# Mutating a minibinder against a Streptomyces Nudix hydrolase

The target was a Nudix hydrolase domain-containing protein from Streptomyces.

Target sequence: MANTWLPPVEYVATLPRATAYACLYFTDTGGRPFQLRATYHSGTWQWPGGNMDPGETPWETAVRECREETGIVFTGEPRLLGTHFTTDRGDAWPANHIGFVFDGGELTDEQIAAVVLDPEEHDAYDLRTLEEWEREMDPAEFACLAAIDRARRTGTPVYLEAGPGER

Starting binder: MSSSDSRKFLFGFGSGFNASKASDEEFLRFARSSARRFKKYLLRLKAKDGLLTDEDIEEMVERFAASLERLLFRS

Backbone model:
Amino acid sequence: MANTWLPPVEYVATLPRATAYACLYFTDTGGRPFQLRATYHSGTWQWPGGNMDPGETPWETAVRECREETGIVFTGEPRLLGTHFTTDRGDAWPANHIGFVFDGGELTDEQIAAVVLDPEEHDAYDLRTLEEWEREMDPAEFACLAAIDRARRTGTPVYLEAGPGER
Amino acid sequence: MSSSDSRKFLFGFGSGFNASKASDEEFLRFARSSARRFKKYLLRLKAKDGLLTDEDIEEMVERFAASLERLLFRS
Repeated sequence: MANTWLPPVEYVATLPRATAYACLYFTDTGGRPFQLRATYHSGTWQWPGGNMDPGETPWETAVRECREETGIVFTGEPRLLGTHFTTDRGDAWPANHIGFVFDGGELTDEQIAAVVLDPEEHDAYDLRTLEEWEREMDPAEFACLAAIDRARRTGTPVYLEAGPGER
Repeated sequence: MSSSDSRKFLFGFGSGFNASKASDEEFLRFARSSARRFKKYLLRLKAKDGLLTDEDIEEMVERFAASLERLLFRS
């Protein structure tokens, strides 16, 4: 009657969905985190990055999005600073969502001056100390920034979670 | 519907948007930005394998934008 074997496409469709995103974390040479302001604002500061396309690795995504959003062509090796897991958000994002944060290293003054934004996506960028960012950011968002910055300083990648079931 | 913590993490890490904190104007800007990013994504898919037509892309972007607008008017 029923067959418990499924073709790979049908079997994979029964598994939990997850989308993925990837980004590059930069500082200037003084250790000030580099962040982009989304044009829709809502207090949104972001690292260069975005959602994975079909067939991409998280690294390929981070490099592609970084170039598209800032003009920075990153040529270093992939070095993971952390991962972020968000559970299914229902209507807001009806899939689990997995983030990959890679080390972009330090931007020189010349690289910072050469940043070119797509003004329909980001209308500003800034480099501020962690203390300055803390005063401007929601505490939970700052905690994520601080954790990623710490991971870079220590060389120990961090695992972060968000969602109703995490404690 | 979702916890405030989950909305904050989407805001801080992903391309997500925290609708609970946004004005109607901010939400409309978010919807416009999202539709543009979705169109760019579809154009990359078309370039990769050629299966999508320009008409397919136009229809899909329109449906996507309509879905986001419905979230604005849910009350």

All structures and binding outcomes here were computed rather than measured.

## 1. F11D/F13N

With F11D/F13N, predicted binding improved. In the binder's first strand, Phe11 had lacked a steady partner, whereas Asp11 hydrogen-bonded to target Tyr40 and Gln46. In the following loop, Phe13 had sat in a largely hydrophobic target pocket including Tyr21, Trp47 and Val101. Asn13 instead bonded to the backbone of target Trp47 and Gly49.

The pose shifted, bringing binder Leu10 against target Trp93 and His97. The new hydrogen bonds and packing plausibly outweighed the lost burial, though neither mutation could be credited separately. Both were carried forward.

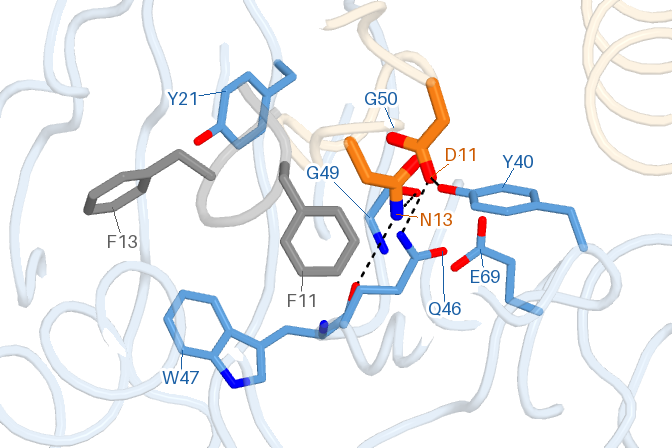
F11D/F13N near target Tyr40, Gln46 and Trp47, with the old binder laid onto the new pose, old side chains gray, new ones orange and target residues blue. Dashes in these pictures mark polar contacts in a single prediction; the text follows the consensus of the predictions, so the two can differ.

## 2. L10N/F30H

The binder carrying L10N/F30H was predicted to fall far below the best design so far. Leu10 had rested against target Thr86, Trp93 and His97, but Asn10 kept only Trp93. In the binder's second helix, His30 retained Phe30's contact with target Tyr40.

The pose moved, and binder Asn13 lost its bonds to the target backbone. A short, polar residue at position 10 may have anchored the strand poorly, though F30H could have contributed. Both were dropped.

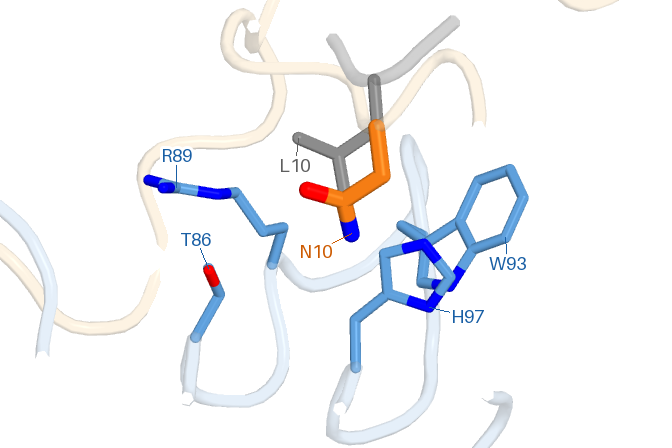
L10N beside target Thr86, Arg89, Trp93 and His97.

## 3. R36H/R44K

The prediction for R36H/R44K, both in the second helix, was essentially unchanged binding. His36 traded arginine's salt bridge with target Glu120 for a hydrogen bond to Asp118, while lying against Glu120 and Glu121. Lys44 kept the salt bridge to target Asp53 and added Glu68, but lost arginine's packing against Arg64. Binder Lys40 also lost its bridge to target Asp118. The pair was not kept.

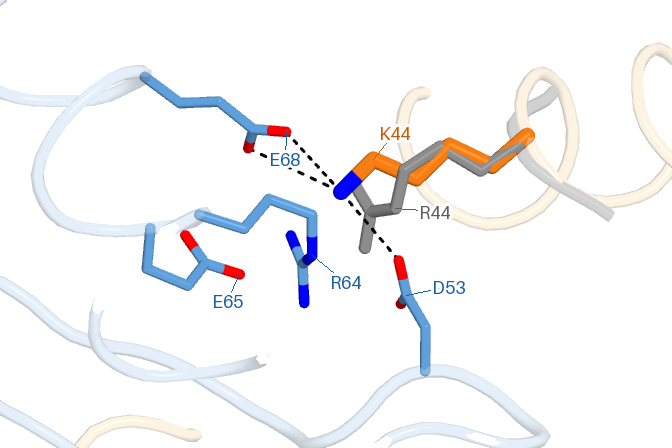
R44K among target Asp53, Arg64, Glu65 and Glu68.

## 4. N13L

Swapping in N13L left an about equally good predicted binder. Leucine gave up Asn13's bonds to the target backbone and entered the pocket lined by target Tyr21, Trp47, His84 and Val101. Hydrophobic burial apparently compensated for the lost hydrogen bonds, suggesting that this loop had two workable arrangements. Asn13 stayed.

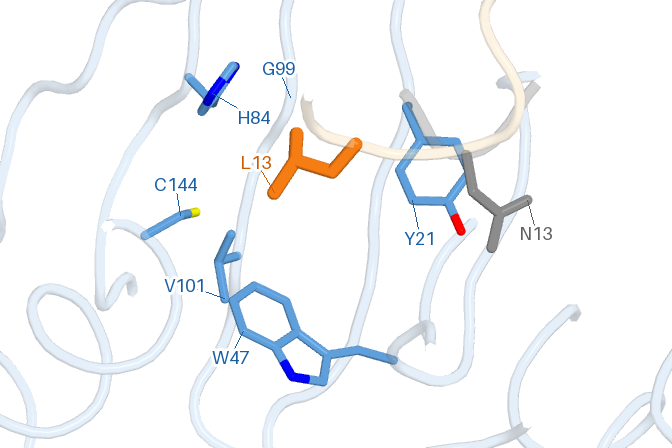
N13L near target Tyr21, Trp47, His84 and Val101, with the old binder laid onto the new pose.

## 5. R36H

When R36H was made alone, computed binding improved. Arg36 had engaged only target Glu120, whereas His36 hydrogen-bonded to Asp118 and nestled against Asp118, Glu120 and Glu121. Nearby, binder Arg32 took over the salt bridge to target Glu120, and binder Ser33 bonded to that glutamate's backbone.

The compact ring probably fitted this acidic loop better. The result also suggested that R44K had cancelled the benefit in variant 3. R36H was carried forward.

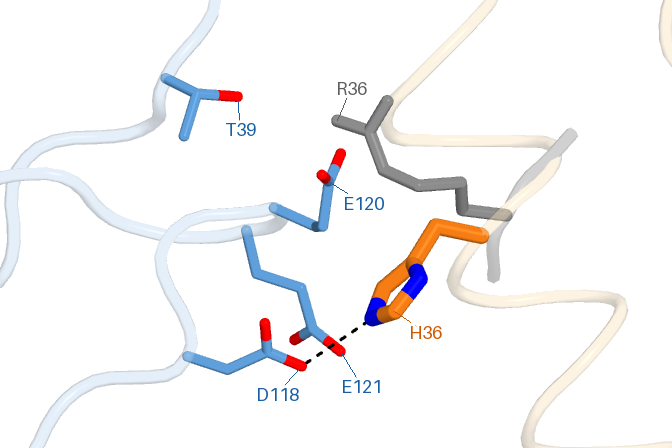
R36H beside target Asp118, Glu120 and Glu121.

## 6. R37K

Carrying R37K, the binder roughly matched the best design so far in predicted binding. Arg37, in the second helix, had made a hydrogen bond to target Gln46 and a salt bridge to Glu121. Lys37 merely leaned against Glu121, so those bonds seemed to add little net benefit. Arg37 stayed in the design.

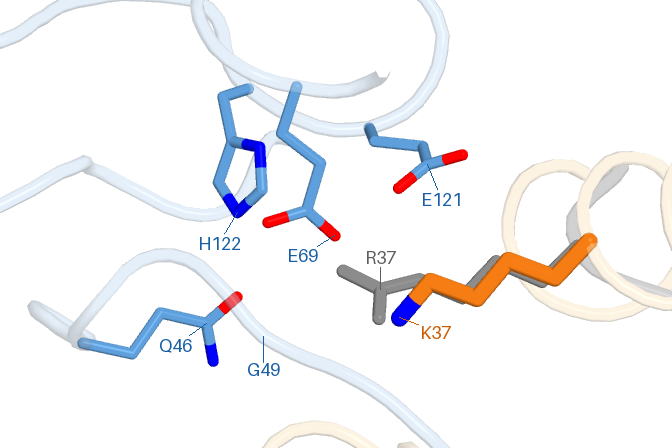
R37K near target Gln46, Glu69 and Glu121.

## 7. R44I

R44I was predicted to weaken binding greatly. In the best design so far, Arg44 formed salt bridges with target Asp53, Glu65 and Glu68, despite the like charge of Arg64 nearby. Ile44 only grazed Asp53, and binder Ser33, His36 and Lys40 lost contacts with the target's acidic loop. A short, uncharged side chain presumably could not hold the helix against this negative surface. Arg44 was retained.

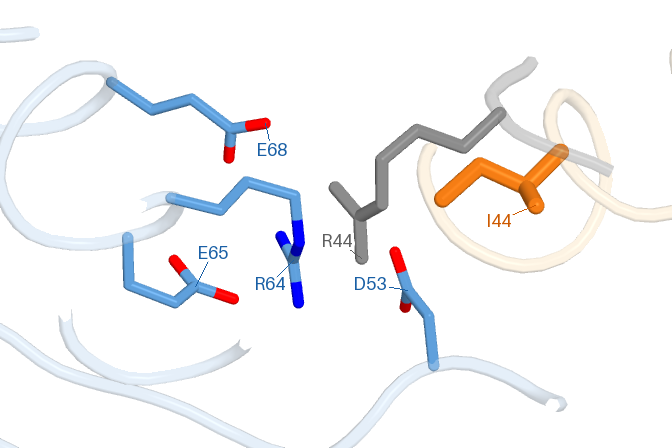
R44I with target Asp53, Arg64, Glu65 and Glu68.

## 8. G14Q/R44M

With G14Q/R44M, predicted binding was severely compromised. The binder could not be placed reliably, so there were no new contacts to interpret. Gly14, in the second strand, had lightly brushed target Tyr21 and His97, and glutamine may not have fitted there. Methionine also removed the charge behind Arg44's salt bridges. Either could have been responsible, and neither was kept.

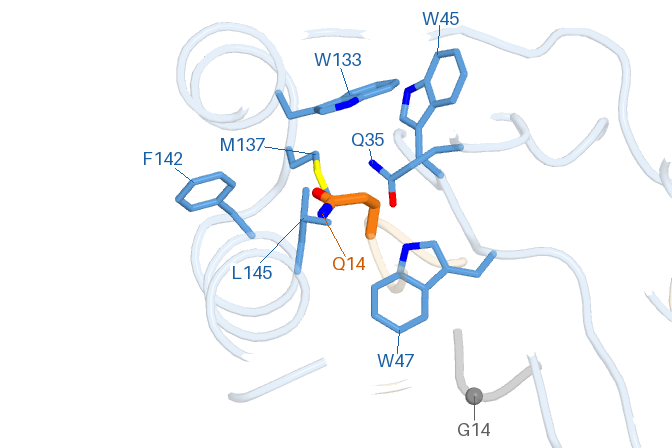
G14Q near target Trp45, Trp47 and Phe142, with the variant laid onto the earlier design's pose.

## 9. N13L/G14V

Introducing N13L/G14V reduced expected binding. The pose shifted, and Leu13, lacking asparagine's bonds to the target backbone, landed on target Trp93. Val14 only skimmed target Tyr40, while binder Leu10 lost target Trp93 and His97.

Since N13L had been tolerated in a slightly earlier design, suspicion fell on G14V, whose branched side chain may have disturbed a conformation that glycine allowed. Both were discarded.

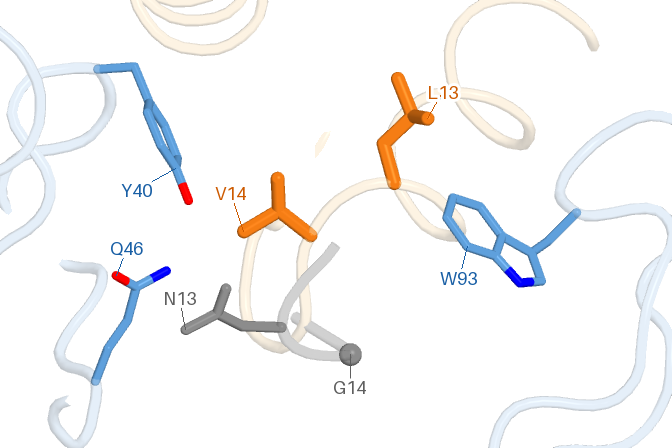
N13L/G14V near target Tyr40, Gln46 and Trp93, with the old binder laid onto the new pose.

## 10. N18D/R37K

The N18D/R37K variant outperformed the best design so far in predicted binding. Position 18, in the second strand, had no stable target contact as either residue, and Lys37 again kept only its packing against target Glu121. Elsewhere, binder Lys8 settled against target Arg89, binder Gly12 made a backbone hydrogen bond with target Asn51, and binder Arg74 paired with target Asp91.

R37K alone had been neutral, which pointed to N18D or the combination, presumably acting indirectly. Both were carried forward.

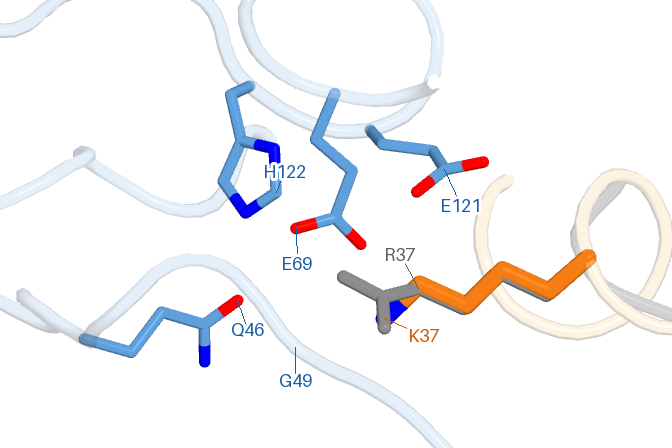
R37K alongside target Gln46, Glu69, Glu121 and His122.

## 11. F9N/N13Y

The calculations suggested that F9N/N13Y weakened binding. Phe9, in the first strand, had covered target Ala92, which Asn9 scarcely reached. Tyr13 lay against target Tyr21, Gln46, Gly49 and Gly50, keeping the hydrogen bond to Trp47's backbone but losing the one to Gly49.

The pose shifted, and binder Lys8 and Leu10 lost target Arg89 and Thr86, respectively. Lost packing at position 9 or added bulk at 13 could have displaced the strand. Neither mutation was kept.

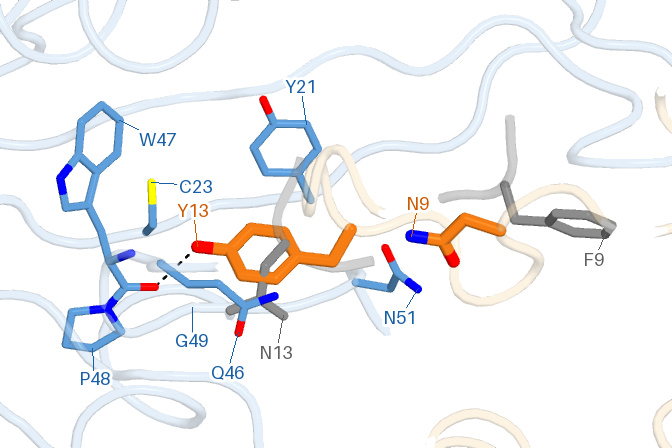
F9N/N13Y with target Tyr21, Gln46, Trp47 and Gly49.

## 12. F27K

Swapping in F27K gave a stronger predicted binder. Neither phenylalanine nor lysine at this second-helix position touched the target consistently, so contacts did not explain the gain. Extra positive charge may have suited the acidic target surface from a distance, or the change may have helped the binder's own fold. F27K was carried forward.

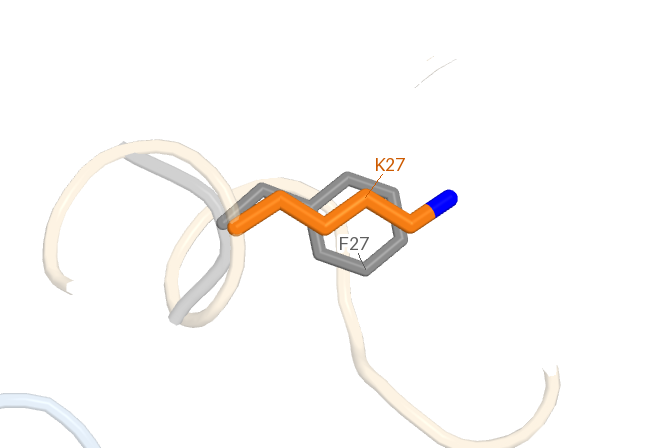
F27K, with no target residue close enough to be drawn.

## 13. S6D/K8Y

With S6D/K8Y in place, predicted binding hardly moved. In the first helix, Ser6 had only brushed target Arg89 and Ala92, and Asp6 sat near the like-charged Asp91. In the first strand, Tyr8 exchanged lysine's contacts with target Arg89 for packing against Glu166 and Arg167. Binder Asp18 gained a salt bridge to target Arg167. Gains and losses may have balanced, and the pair was left out.

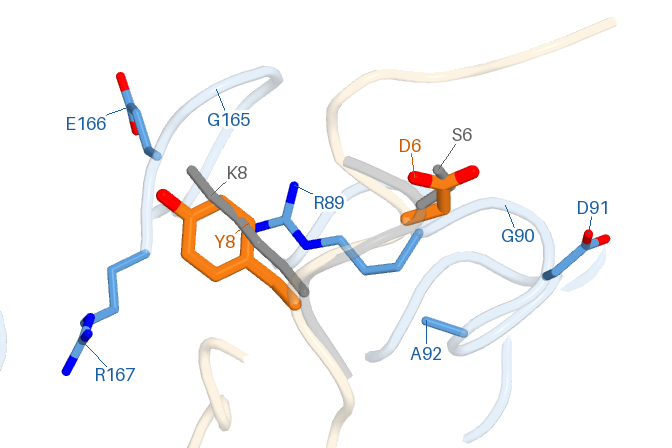
S6D/K8Y near target Arg89, Asp91, Glu166 and Arg167.

## 14. L10Q/F30Y

The binder bearing L10Q/F30Y was computed to bind about as well as the best design so far. Gln10 preserved leucine's contacts with target Thr86, Trp93 and His97, and Tyr30 stayed against target Tyr40.

Compared with variant 2, this hinted that reach mattered more than hydrophobicity at position 10, since glutamine is a carbon longer than asparagine. Position 30 also differed, however, which blurred the comparison. Neither mutation was adopted.

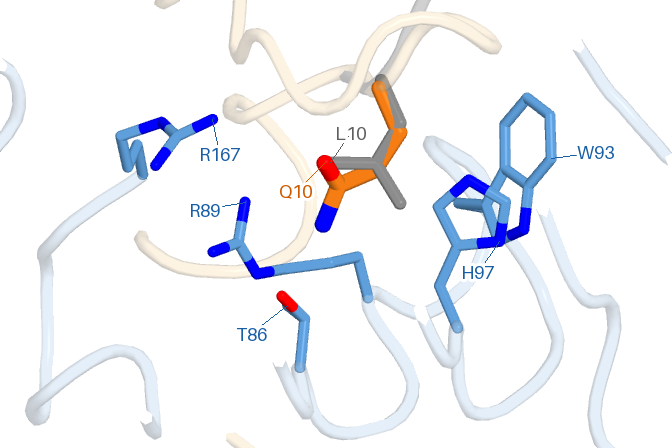
L10Q beside target Thr86, Trp93 and His97.

## 15. L10M

L10M was expected to leave binding about the same. Methionine kept target Trp93 and His97 and exchanged Thr86 for Arg89. That fitted the idea that several side chains could serve here, provided they reached both rings. Leu10 stayed.

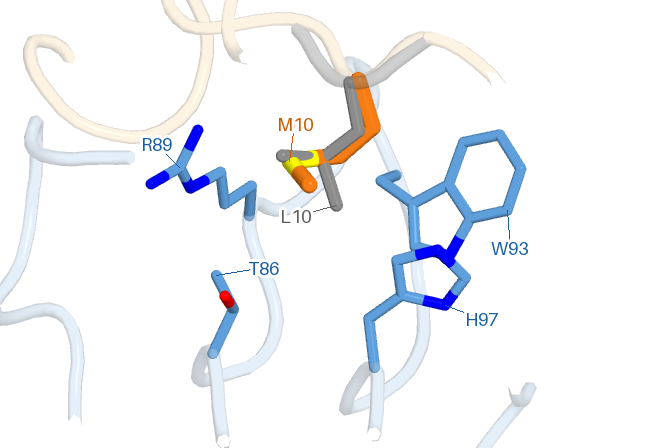
L10M among target Thr86, Arg89, Trp93 and His97.

## 16. K8W

Substituting K8W produced a comparable predicted binder. Like tyrosine, tryptophan left target Arg89 for Glu166 and Arg167. Binder Leu10 picked up target Arg89, while binder Gly12 and Asn13 lost hydrogen bonds to target Asn51 and Glu69, respectively. The aromatic ring seemed only to redistribute contacts, and Lys8 remained.

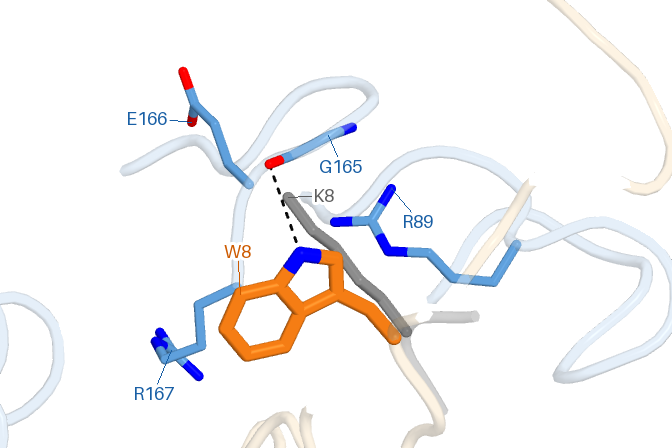
K8W near target Arg89, Glu166 and Arg167.

## 17. K40R

When K40R was made, modelled binding was essentially untouched. Lys40, in the second helix, had formed salt bridges with target Asp118 and Glu121. Arg40 kept Glu121 and traded Asp118 for Glu65, Glu68 and Glu69. The extra pairings brought no evident advantage, perhaps because either positive residue already satisfied this acidic patch. Lys40 stayed.

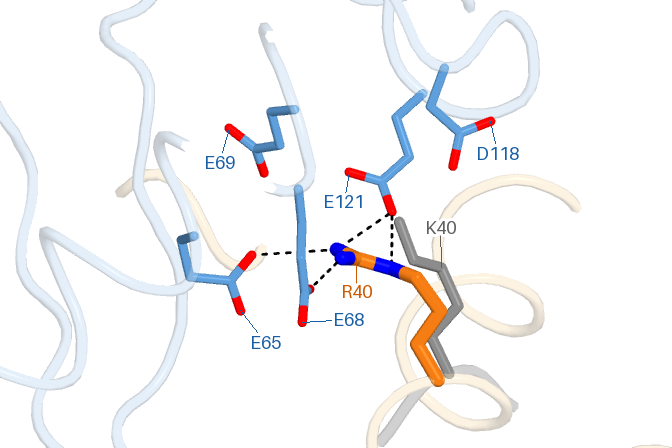
K40R among target Glu65, Glu68, Glu69, Asp118 and Glu121.

## 18. F9L

The F9L variant underperformed the best design so far in predicted binding. Leucine still touched target Ala92, but binder Lys8 lost its packing against target Arg89, and binder Asn13 its hydrogen bond to target Glu69. Phenylalanine's larger ring may have steadied the strand, which would also fit variant 11. Phe9 was retained.

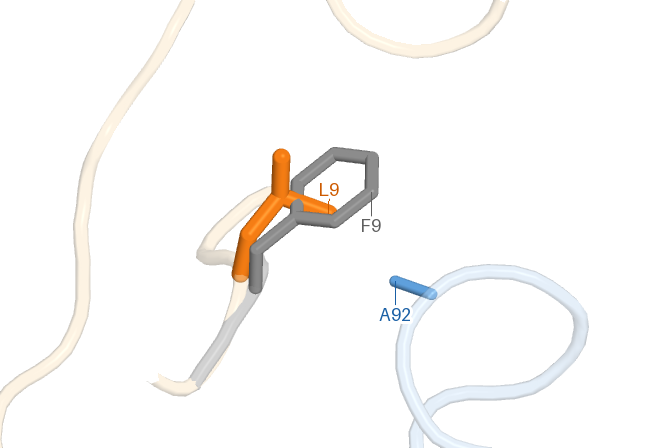
F9L beside target Ala92.

## The best design and what this target wants

The best design overall carried F11D/F13N/N18D/F27K/R36H/R37K and was predicted to bind far better than the start.

Final sequence: MSSSDSRKFLDGNGSGFDASKASDEEKLRFARSSAHKFKKYLLRLKAKDGLLTDEDIEEMVERFAASLERLLFRS

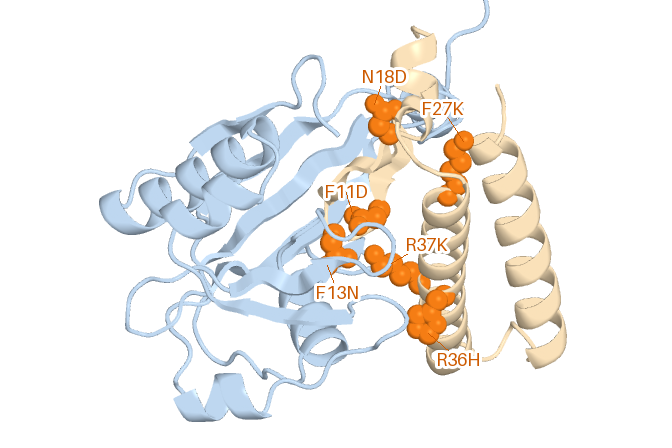
The whole final complex, with the target pale blue, the binder pale orange and side chains that differ from the start as orange spheres.

Along the binder's first strand and loop, the predictions favored Phe9 against target Ala92 and a side chain at position 10 that reached target Trp93 and His97 (leucine, methionine or glutamine). They also favored the hydrogen-bonding pair Asp11 and Asn13, although leucine could serve at 13. Binder position 8 tolerated aromatic residues, and phenylalanine or tyrosine at 30 suited target Tyr40.

Along the second helix, they favored histidine at 36 against the target's Asp118–Glu121 loop, lysine or arginine at 37 and 40, and arginine at 44 facing target Asp53, Glu65 and Glu68. Away from the interface, binder Lys27 helped, as did Asp18 together with Lys37.

The clearest things to avoid were losing the charge at position 44 and shrinking Phe9. Replacing Gly14 or putting asparagine at 10 also looked unfavorable in the predictions, though that evidence came only from paired mutations.